# Nanobody replacements against a Fulvivirga DUF1987 domain-containing protein

Target, the DUF1987 domain-containing protein from Fulvivirga: MSKLFLEPTEDSPRILFNSDTGHLVIRGRSFMEDTSPFYFAIIEWLRDYFKNPKPYTLLELEFDYINSASYRMVVDVIGELNKYFVIGYIIEVRWGYYPDDECLAEMGEELKDMFDLPIQSNVIAS

Starting nanobody, numbered sequentially along the chain: EVQLVESGGGLVQAGGSLRLSCVASGITIDDGIHAWYRQPPGNERDWVATIINDNPLYADSVKGRFTVSRDNAKNTLYLQMNSLEPEDTATYYCWDNKGQIWGQGTLVTVSS

Computed backbone of the complex, before any changes:
Amino acid sequence: MSKLFLEPTEDSPRILFNSDTGHLVIRGRSFMEDTSPFYFAIIEWLRDYFKNPKPYTLLELEFDYINSASYRMVVDVIGELNKYFVIGYIIEVRWGYYPDDECLAEMGEELKDMFDLPIQSNVIAS
Amino acid sequence: EVQLVESGGGLVQAGGSLRLSCVASGITIDDGIHAWYRQPPGNERDWVATIINDNPLYADSVKGRFTVSRDNAKNTLYLQMNSLEPEDTATYYCWDNKGQIWGQGTLVTVSS
Repeated sequence: MSKLFLEPTEDSPRILFNSDTGHLVIRGRSFMEDTSPFYFAIIEWLRDYFKNPKPYTLLELEFDYINSASYRMVVDVIGELNKYFVIGYIIEVRWGYYPDDECLAEMGEELKDMFDLPIQSNVIAS
Repeated sequence: EVQLVESGGGLVQAGGSLRLSCVASGITIDDGIHAWYRQPPGNERDWVATIINDNPLYADSVKGRFTVSRDNAKNTLYLQMNSLEPEDTATYYCWDNKGQIWGQGTLVTVSS
């Protein structure tokens, strides 16, 4: 599986999915009007990656801003990982948020309650 | 203004081939995420194929029969459709992440 390496756009985040290490990063802002095609591409990449994944996979999510439609798609992304987690793959999610973002902090705590896979929710140091 | 225009649809018999084109204006087709979706009559829009930079991904139902490609010089995304089946009948749409935009669609009808 090839690396998925995307620069951010005005309203979509940077993607740094390293299939050689299992280190997957989504970083920046997500407020696309139609969120589905972007995040579905991410989900399909993950499905292909998990045909032969690394022994340990880490998804880091570091949003400056995320709207509700994007958050619902991120829930779907983590849900895809959770399916692999429950059948035995080693997966961790890290949810980072900047100081003063109470909405993102609350989202991180919600994610912990939704899924079986380990999710850490921590403030990002500037 | 930014737009995507699909073409190349039509009526084709099962087993036939079509090549769809999606020409962009006001935005450059280059690296990034570009996708083809389709909407069968009376159904919701389904994913067909995505090209991410130079790496294609396909729905299981089209894998081995369809090929997505990009020609940067012509600012065009393509979908080559081979071994068409009646179940492939749909309006086909292209989508571009940079522009956050859909085309208006091109109808493909596959007769048995």

All structures and binding outcomes below are computed predictions, not measurements.

1. What does I52V/N55P do to the nanobody's CDR2, where I52 rests against target strand residues L4 and L6 and N55 hydrogen-bonds to target S2? The pair is predicted to be very harmful, so the starting design remains the parent sequence. No reliable bound arrangement emerges. Valine shortens a hydrophobic contact, while proline gives up side-chain hydrogen bonding and constrains the loop; either could be responsible.

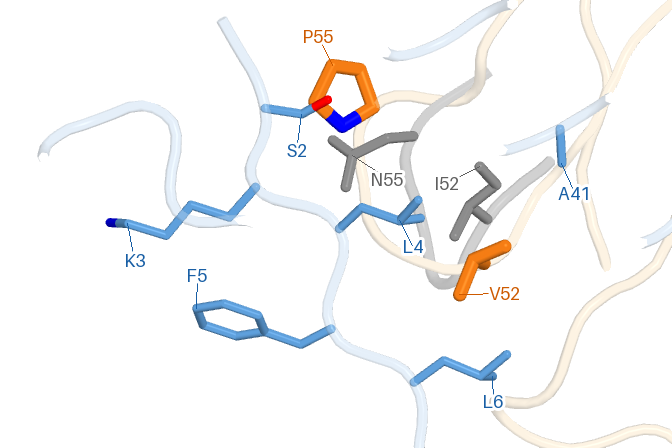
I52V/N55P near target S2, L4 and L6, with old side chains in gray, new ones in orange and target residues in blue. Throughout, dashed lines are the polar contacts of just the one model drawn; only those that persist from model to model count as bonds in the text.

2. In CDR2, N53 hydrogen-bonds to the backbone of target F5, so how does N53K fare? This mutant is far inferior by the score and is set aside. It cannot be placed on the target with confidence. A short amide suits an exposed strand backbone, and the long, charged lysine probably cannot reproduce that geometry.

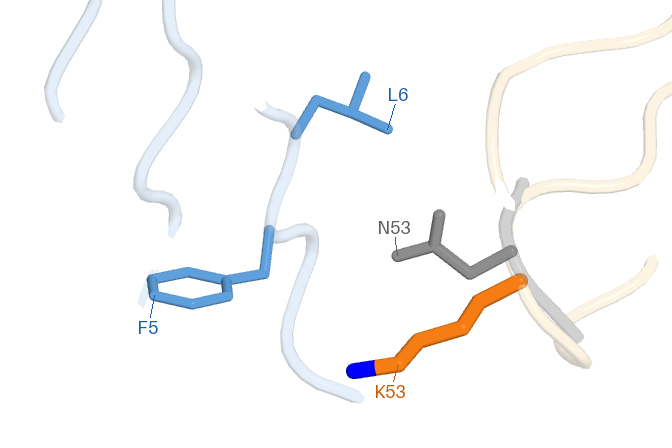
N53K beside target F5 and L6.

3. What follows from W95R, at a CDR3 tryptophan that lies against P37 and F38 of the target's helix? The prediction is of severe harm, and the parent sequence stays. The binding mode becomes uncertain. Proline and phenylalanine offer nonpolar rings to stack against, and arginine likely brings a charge there with nothing to balance it.

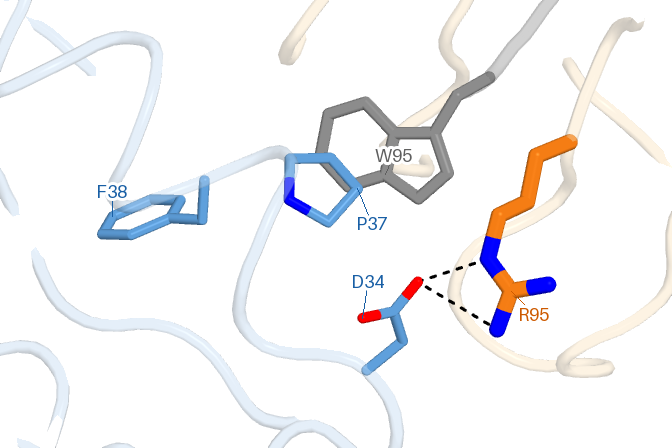
W95R with target D34, P37 and F38.

4. How does N97F compare, given that N97 in CDR3 hydrogen-bonds to target S12 and touches target F38? It is inferior by the score and is not kept. The nanobody shifts, and F97 meets target L4, L6, F38, A41 and I42, while binder I33 leaves L6 and F38 and binder I52 leaves L4. The ring appears to take over a surface that other binder residues already covered, at the cost of the bond to S12.

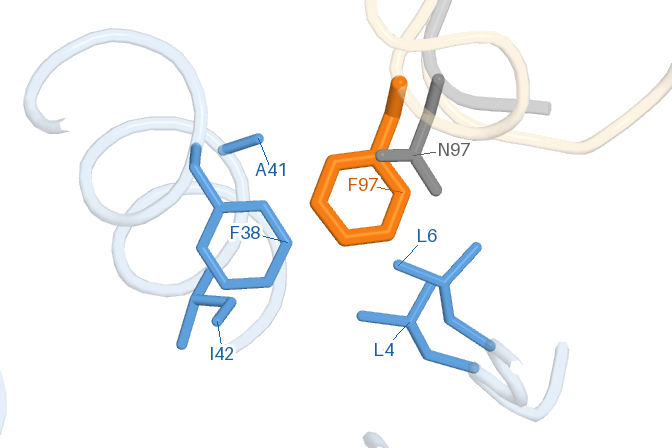
N97F among target L4, L6, F38, A41 and I42.

5. What is the effect of I33F/I52V, where I33 of CDR1 contacts target L6, F38 and A41, and I52 contacts target L4 and L6? The mutant is predicted to be strongly harmful and is dropped. F33 keeps the old partners and adds target P37, and V52 still reaches L4 and L6. The contacts do not explain the loss, though a bulky ring or a looser valine fit might contribute.

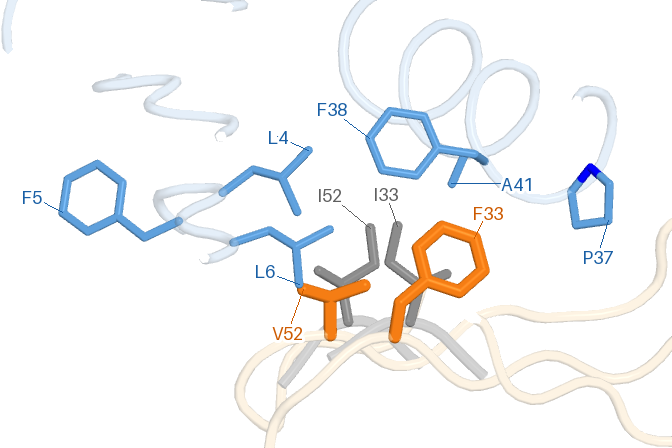
I33F/I52V near target L4, L6, P37, F38 and A41.

6. How does the target's strand respond to I52D/N53F, which changes the binder residues lying on its L4 and L6 and bonding to its F5 backbone? By the score, the result is far inferior to the parent sequence, which stands. No dependable complex is predicted. Both replacements look mismatched: aspartate puts a charge against leucines, and the phenylalanine side chain cannot hydrogen-bond to the backbone.

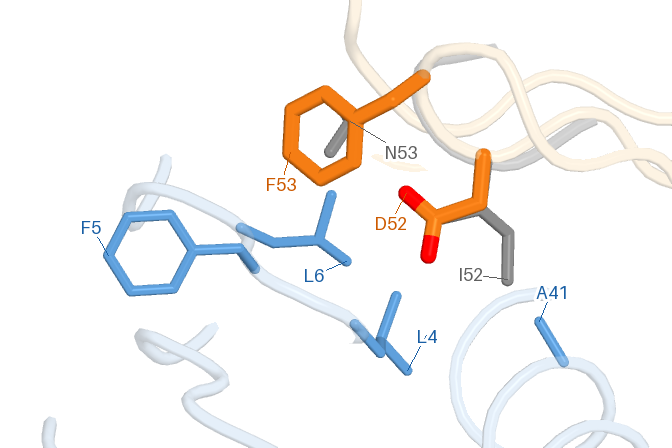
I52D/N53F beside target L4, F5, L6 and A41.

7. Neither P56 in CDR2 nor G99 in CDR3 makes lasting contact with the target, so what does P56T/G99A do? It is predicted to be harmful and is left behind. The new residues also stay clear of the target. Elsewhere, binder K98 gains target T9 and binder Q100 bonds to the backbone of target E33 and D34, but binder L57 loses target D48 and binder W95 loses target F38. Proline and glycine strongly influence backbone shape, so the effect may come through the loops' conformation.

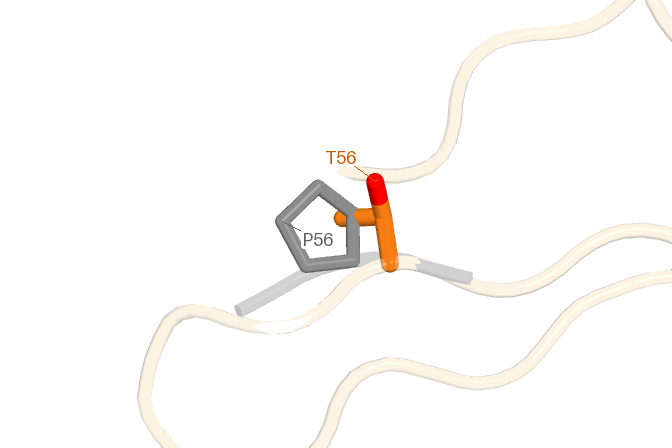
P56T, with no target residue near enough to be drawn.

8. What happens with W95L/N97H in CDR3, where W95 covers target P37 and F38 and N97 contacts target S12 and F38? The mutant ranks far inferior by the score and is not adopted. Its position on the target is unresolved. Leucine is nonpolar but lacks tryptophan's broad face, and histidine is bulkier than asparagine, so both are plausible causes.

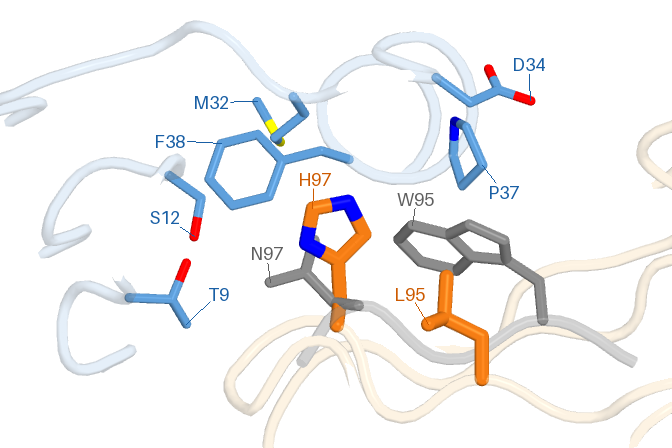
W95L/N97H near target S12, P37 and F38.

9. How does L57I fare at the CDR2 position that leans on target helix residues E44, W45 and D48? It is superior by the score and becomes the parent sequence. I57 retains only E44, and binder I33 loses target F38. However, binder N53 gains a bond to the backbone of target K3, binder Q100 reaches target T9, and binder K63 is no longer close to the like-charged target K51. The benefit may come from this small resettling of the interface more than from isoleucine's own packing.

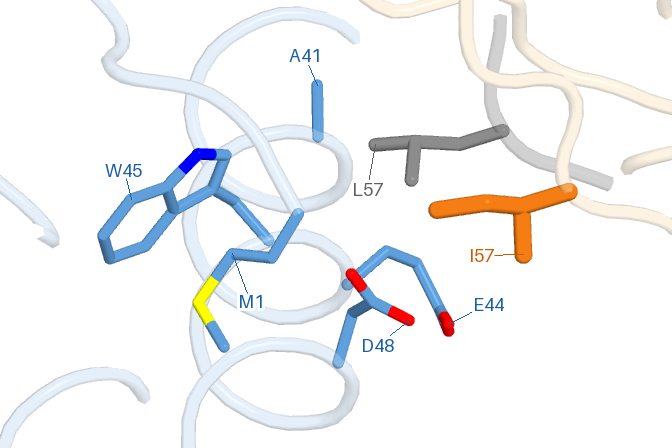
L57I against target E44, W45 and D48.

10. What does D31N/I33L bring to CDR1, where D31 has no regular target partner and I33 now touches target L6 and A41? The pair is predicted to be helpful and is carried forward. N31 remains out of contact, while L33 lies on L6 and F38. Binder N97 bonds to target S12 and binder K98 touches target T9, although some CDR2 contacts fade and binder K63 again approaches target K51. Leucine may fit the hydrophobic patch better, or removing a negative charge may help against this acidic target; the pair does not separate these effects.

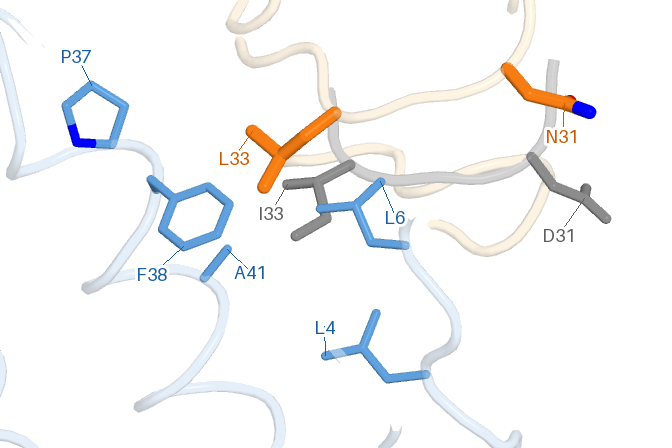
D31N/I33L near target L6, F38 and A41.

11. With W95 now resting on target P37 alone, what is the outcome of W95I? The replacement is predicted to be highly harmful, so tryptophan stays. The model finds no trustworthy placement for the mutant. Isoleucine preserves hydrophobicity, so this result, together with the arginine and leucine mutants, suggests that the large, flat ring itself matters.

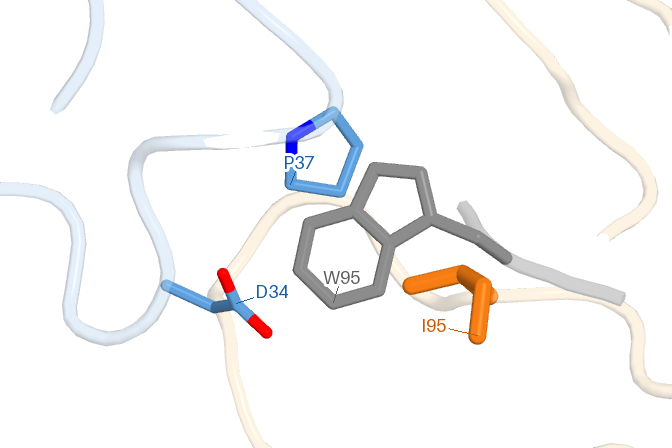
W95I beside target D34 and P37.

12. How does I52M/I57L compare, when I52 sits on target L4 and L6 and I57 only grazes target A41, E44 and W45? This mutant is superior by the score and takes over as the parent sequence. M52 reaches L4, A41 and W45, and the restored L57 packs against E44 and W45. Flexible methionine appears able to span the target's strand and helix, with leucine covering the helix beside it. The credit belongs to the pair, and it suggests that isoleucine's earlier advantage at 57 depended on its surroundings.

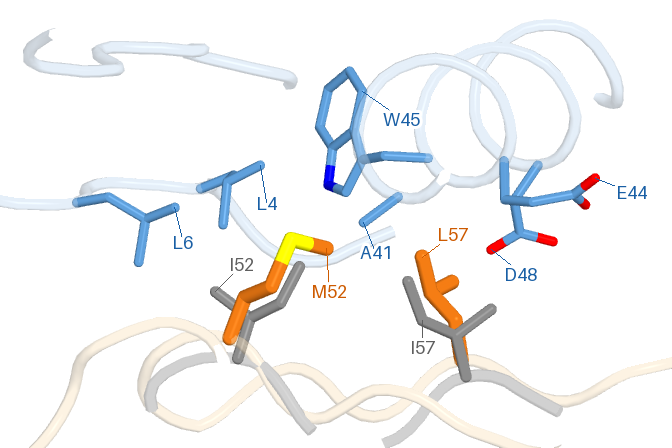
I52M/I57L among target L4, A41, E44 and W45.

13. What comes of L33M/N55H, where L33 now contacts target F38 and A41, and N55 hydrogen-bonds to target S2 and the backbone of target K3? The pair is predicted to be harmless but no real gain, and the parent sequence is retained. M33 keeps both partners, and H55 keeps the bond to S2 but not to K3. Each replacement seems to preserve enough of the original chemistry, nonpolar at 33 and hydrogen-bonding at 55.

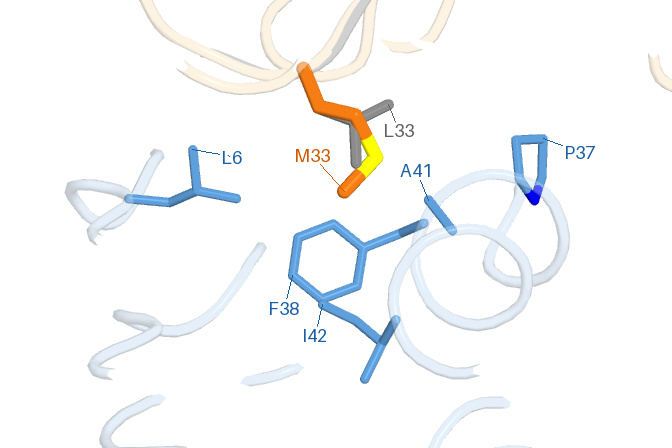
L33M near target F38 and A41.

14. Both N31 and G32 of CDR1 only brush target L6, so what does N31A/G32L do? The score places it as inferior, and it is discarded. A31 makes no persistent contact, L32 packs against L6, and binder N53 gains a bond to the backbone of target K3. These added contacts do not account for the decline. The loop may need glycine's backbone freedom, though the loss of N31 could also matter.

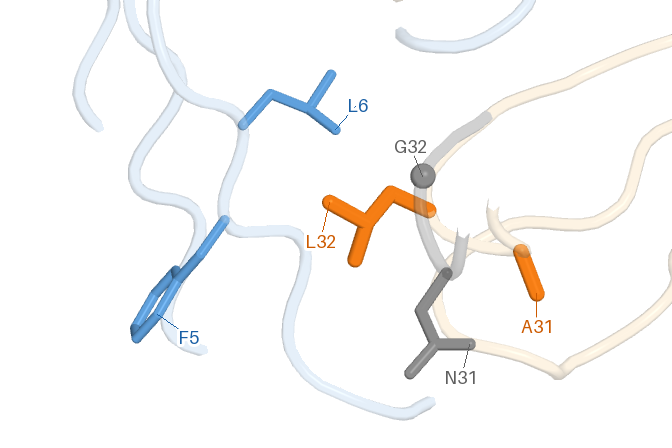
N31A/G32L beside target F5 and L6.

15. How does N55G/L57M fare in CDR2, where N55 bonds to target S2 and K3 and L57 lies on target E44 and W45? A large harmful effect is predicted, and the parent sequence holds. M57 keeps leucine's partners, but G55 falls out of contact. Binder N53 picks up the K3 backbone, while binder framework residue W47 loses target F40. Since histidine was tolerated at 55, losing the polar side chain is a likely cause, though methionine's share is unknown.

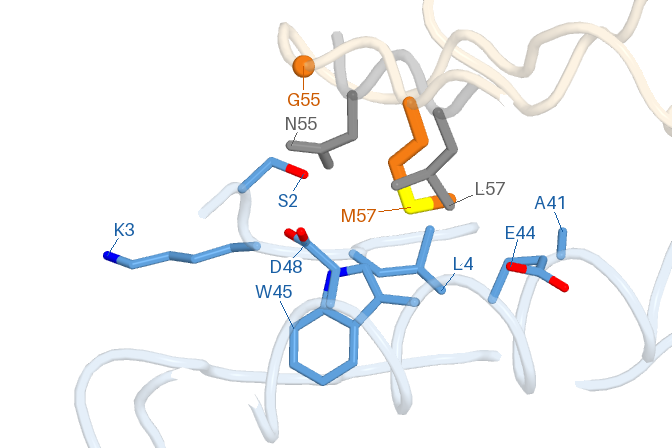
N55G/L57M near target S2, K3, E44 and W45.

16. What results from M52I/N97L, given that M52 touches target L4, A41 and W45 and N97 contacts target S12 and F38? The mutant is inferior by the score and goes no further. I52 touches only L4, and L97 packs on target T9 and F38 without the bond to S12. Both the bridge to the helix and a polar anchor are gone, and either loss could explain the result.

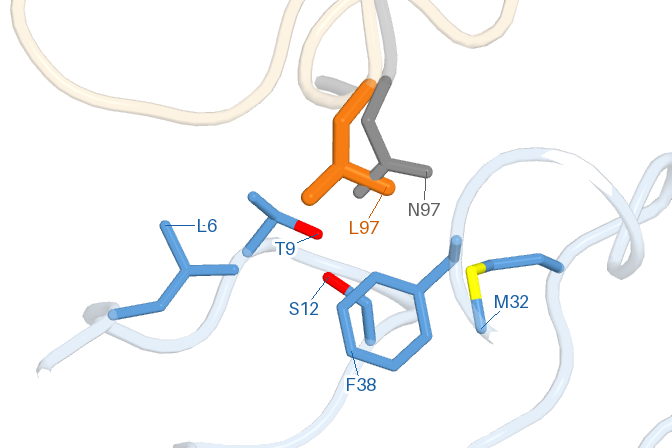
N97L with target T9, S12 and F38.

17. What is the effect of G32R/T50A, where G32 in CDR1 lightly touches target L6 and T50 in CDR2 lightly touches target A41? It is predicted to be very harmful and is not retained. R32 merely skims target F5, L6 and E7, and A50 loses steady contact. Binder Y37 gains a bond to the backbone of target P37, but binder W47 leaves target F40 and binder N55 loses its bond to target S2. Adding bulk at one site and removing it at another may unsettle the neighboring anchors.

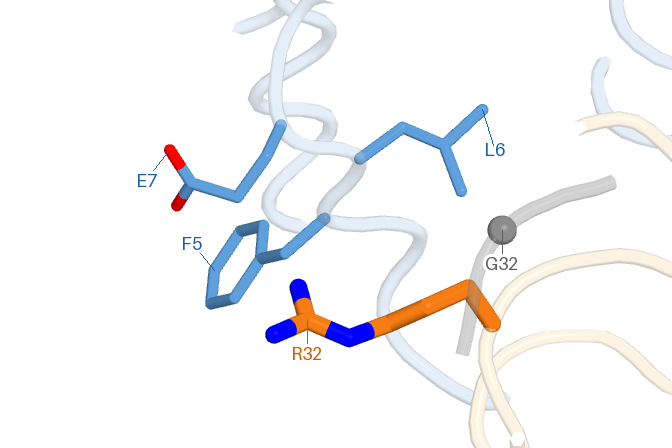
G32R beside target F5, L6 and E7.

18. How does G32I/N97H compare, with G32 at the fringe of target L6 and N97 bonded to target S12 beside target F38? It comes out far inferior by the score, leaving the parent sequence in place. Both new side chains pack on L6, and H97 keeps F38 but not the S12 bond. Binder N53 also gains the backbone of target K3. Crowding near L6 and the missing S12 bond are plausible reasons, in keeping with the other mutants at these positions.

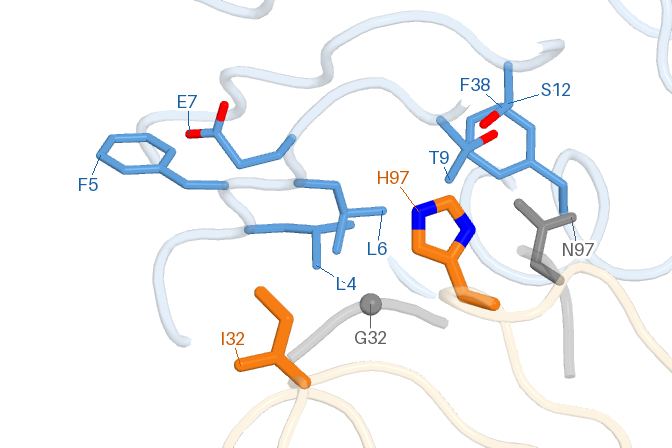
G32I/N97H near target L6, S12 and F38.

19. What does L33M do by itself, at the CDR1 residue lying on target F38 and A41? It is predicted to be harmless, with essentially no change, and leucine is kept. M33 touches the same residues, so this patch appears to accept either medium-sized nonpolar side chain. The result also implies that N55H had little effect in mutant 13.

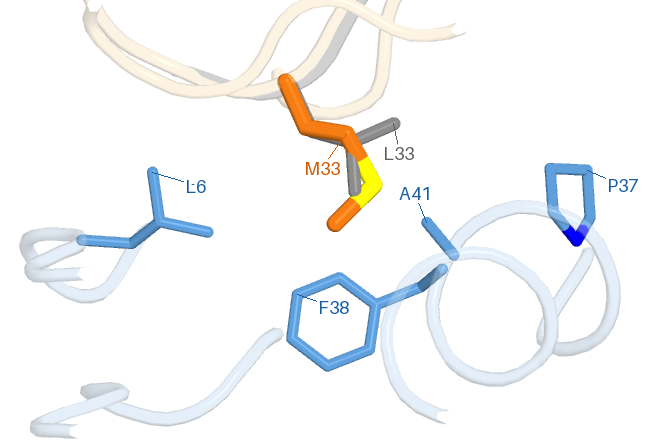
L33M against target F38 and A41.

The best design overall is mutant 12, which is far superior to the start by the score and has a confidently predicted interface. It carries D31N/I33L/I52M, with position 57 back to its original leucine.

Its sequence is: EVQLVESGGGLVQAGGSLRLSCVASGITIDNGLHAWYRQPPGNERDWVATIMNDNPLYADSVKGRFTVSRDNAKNTLYLQMNSLEPEDTATYYCWDNKGQIWGQGTLVTVSS

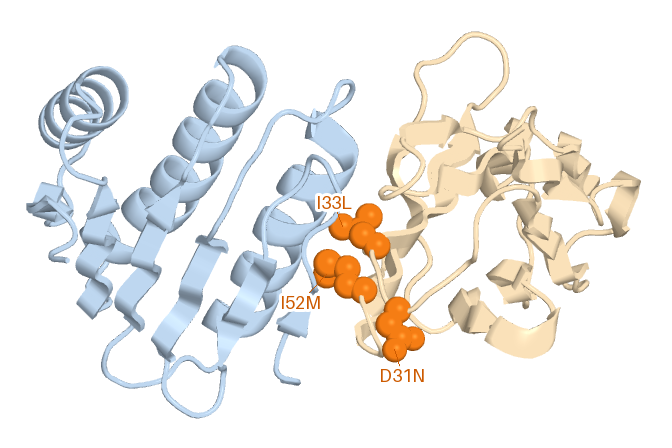
The whole final complex, with the target in pale blue, the binder in pale orange and the side chains that differ from the start as orange spheres.

The predictions favor a binder that covers the target's hydrophobic strand and helix surface with well-fitted nonpolar side chains. That means leucine or methionine at binder 33 for target F38 and A41, and methionine at 52 for target L4, A41 and W45, paired with leucine at 57 for target E44 and W45. Tryptophan at binder 95, over target P37, appears especially important. Framework residues W47, on target F40 and E44, and W102, on target P37, extend this surface, although neither was varied.

Around that core, the predictions favor compact hydrogen-bonding side chains: binder N53 for the backbone of target F5, asparagine or histidine at 55 for target S2, and N97 for target S12. Binder Q100, also unvaried, bonds to the backbone of target E33 and D34.

They disfavor lysine at 53, smaller or charged residues at 95, and trading the polar contact at 97 for more hydrophobic packing. Evidence from paired replacements also cautions against valine or aspartate at 52, phenylalanine at 33 or 53, glycine or proline at 55, bulky residues at 32, and changing P56 and G99 together. Extra contacts alone often fail to improve predicted binding when they come with the loss of existing anchors or loop glycines.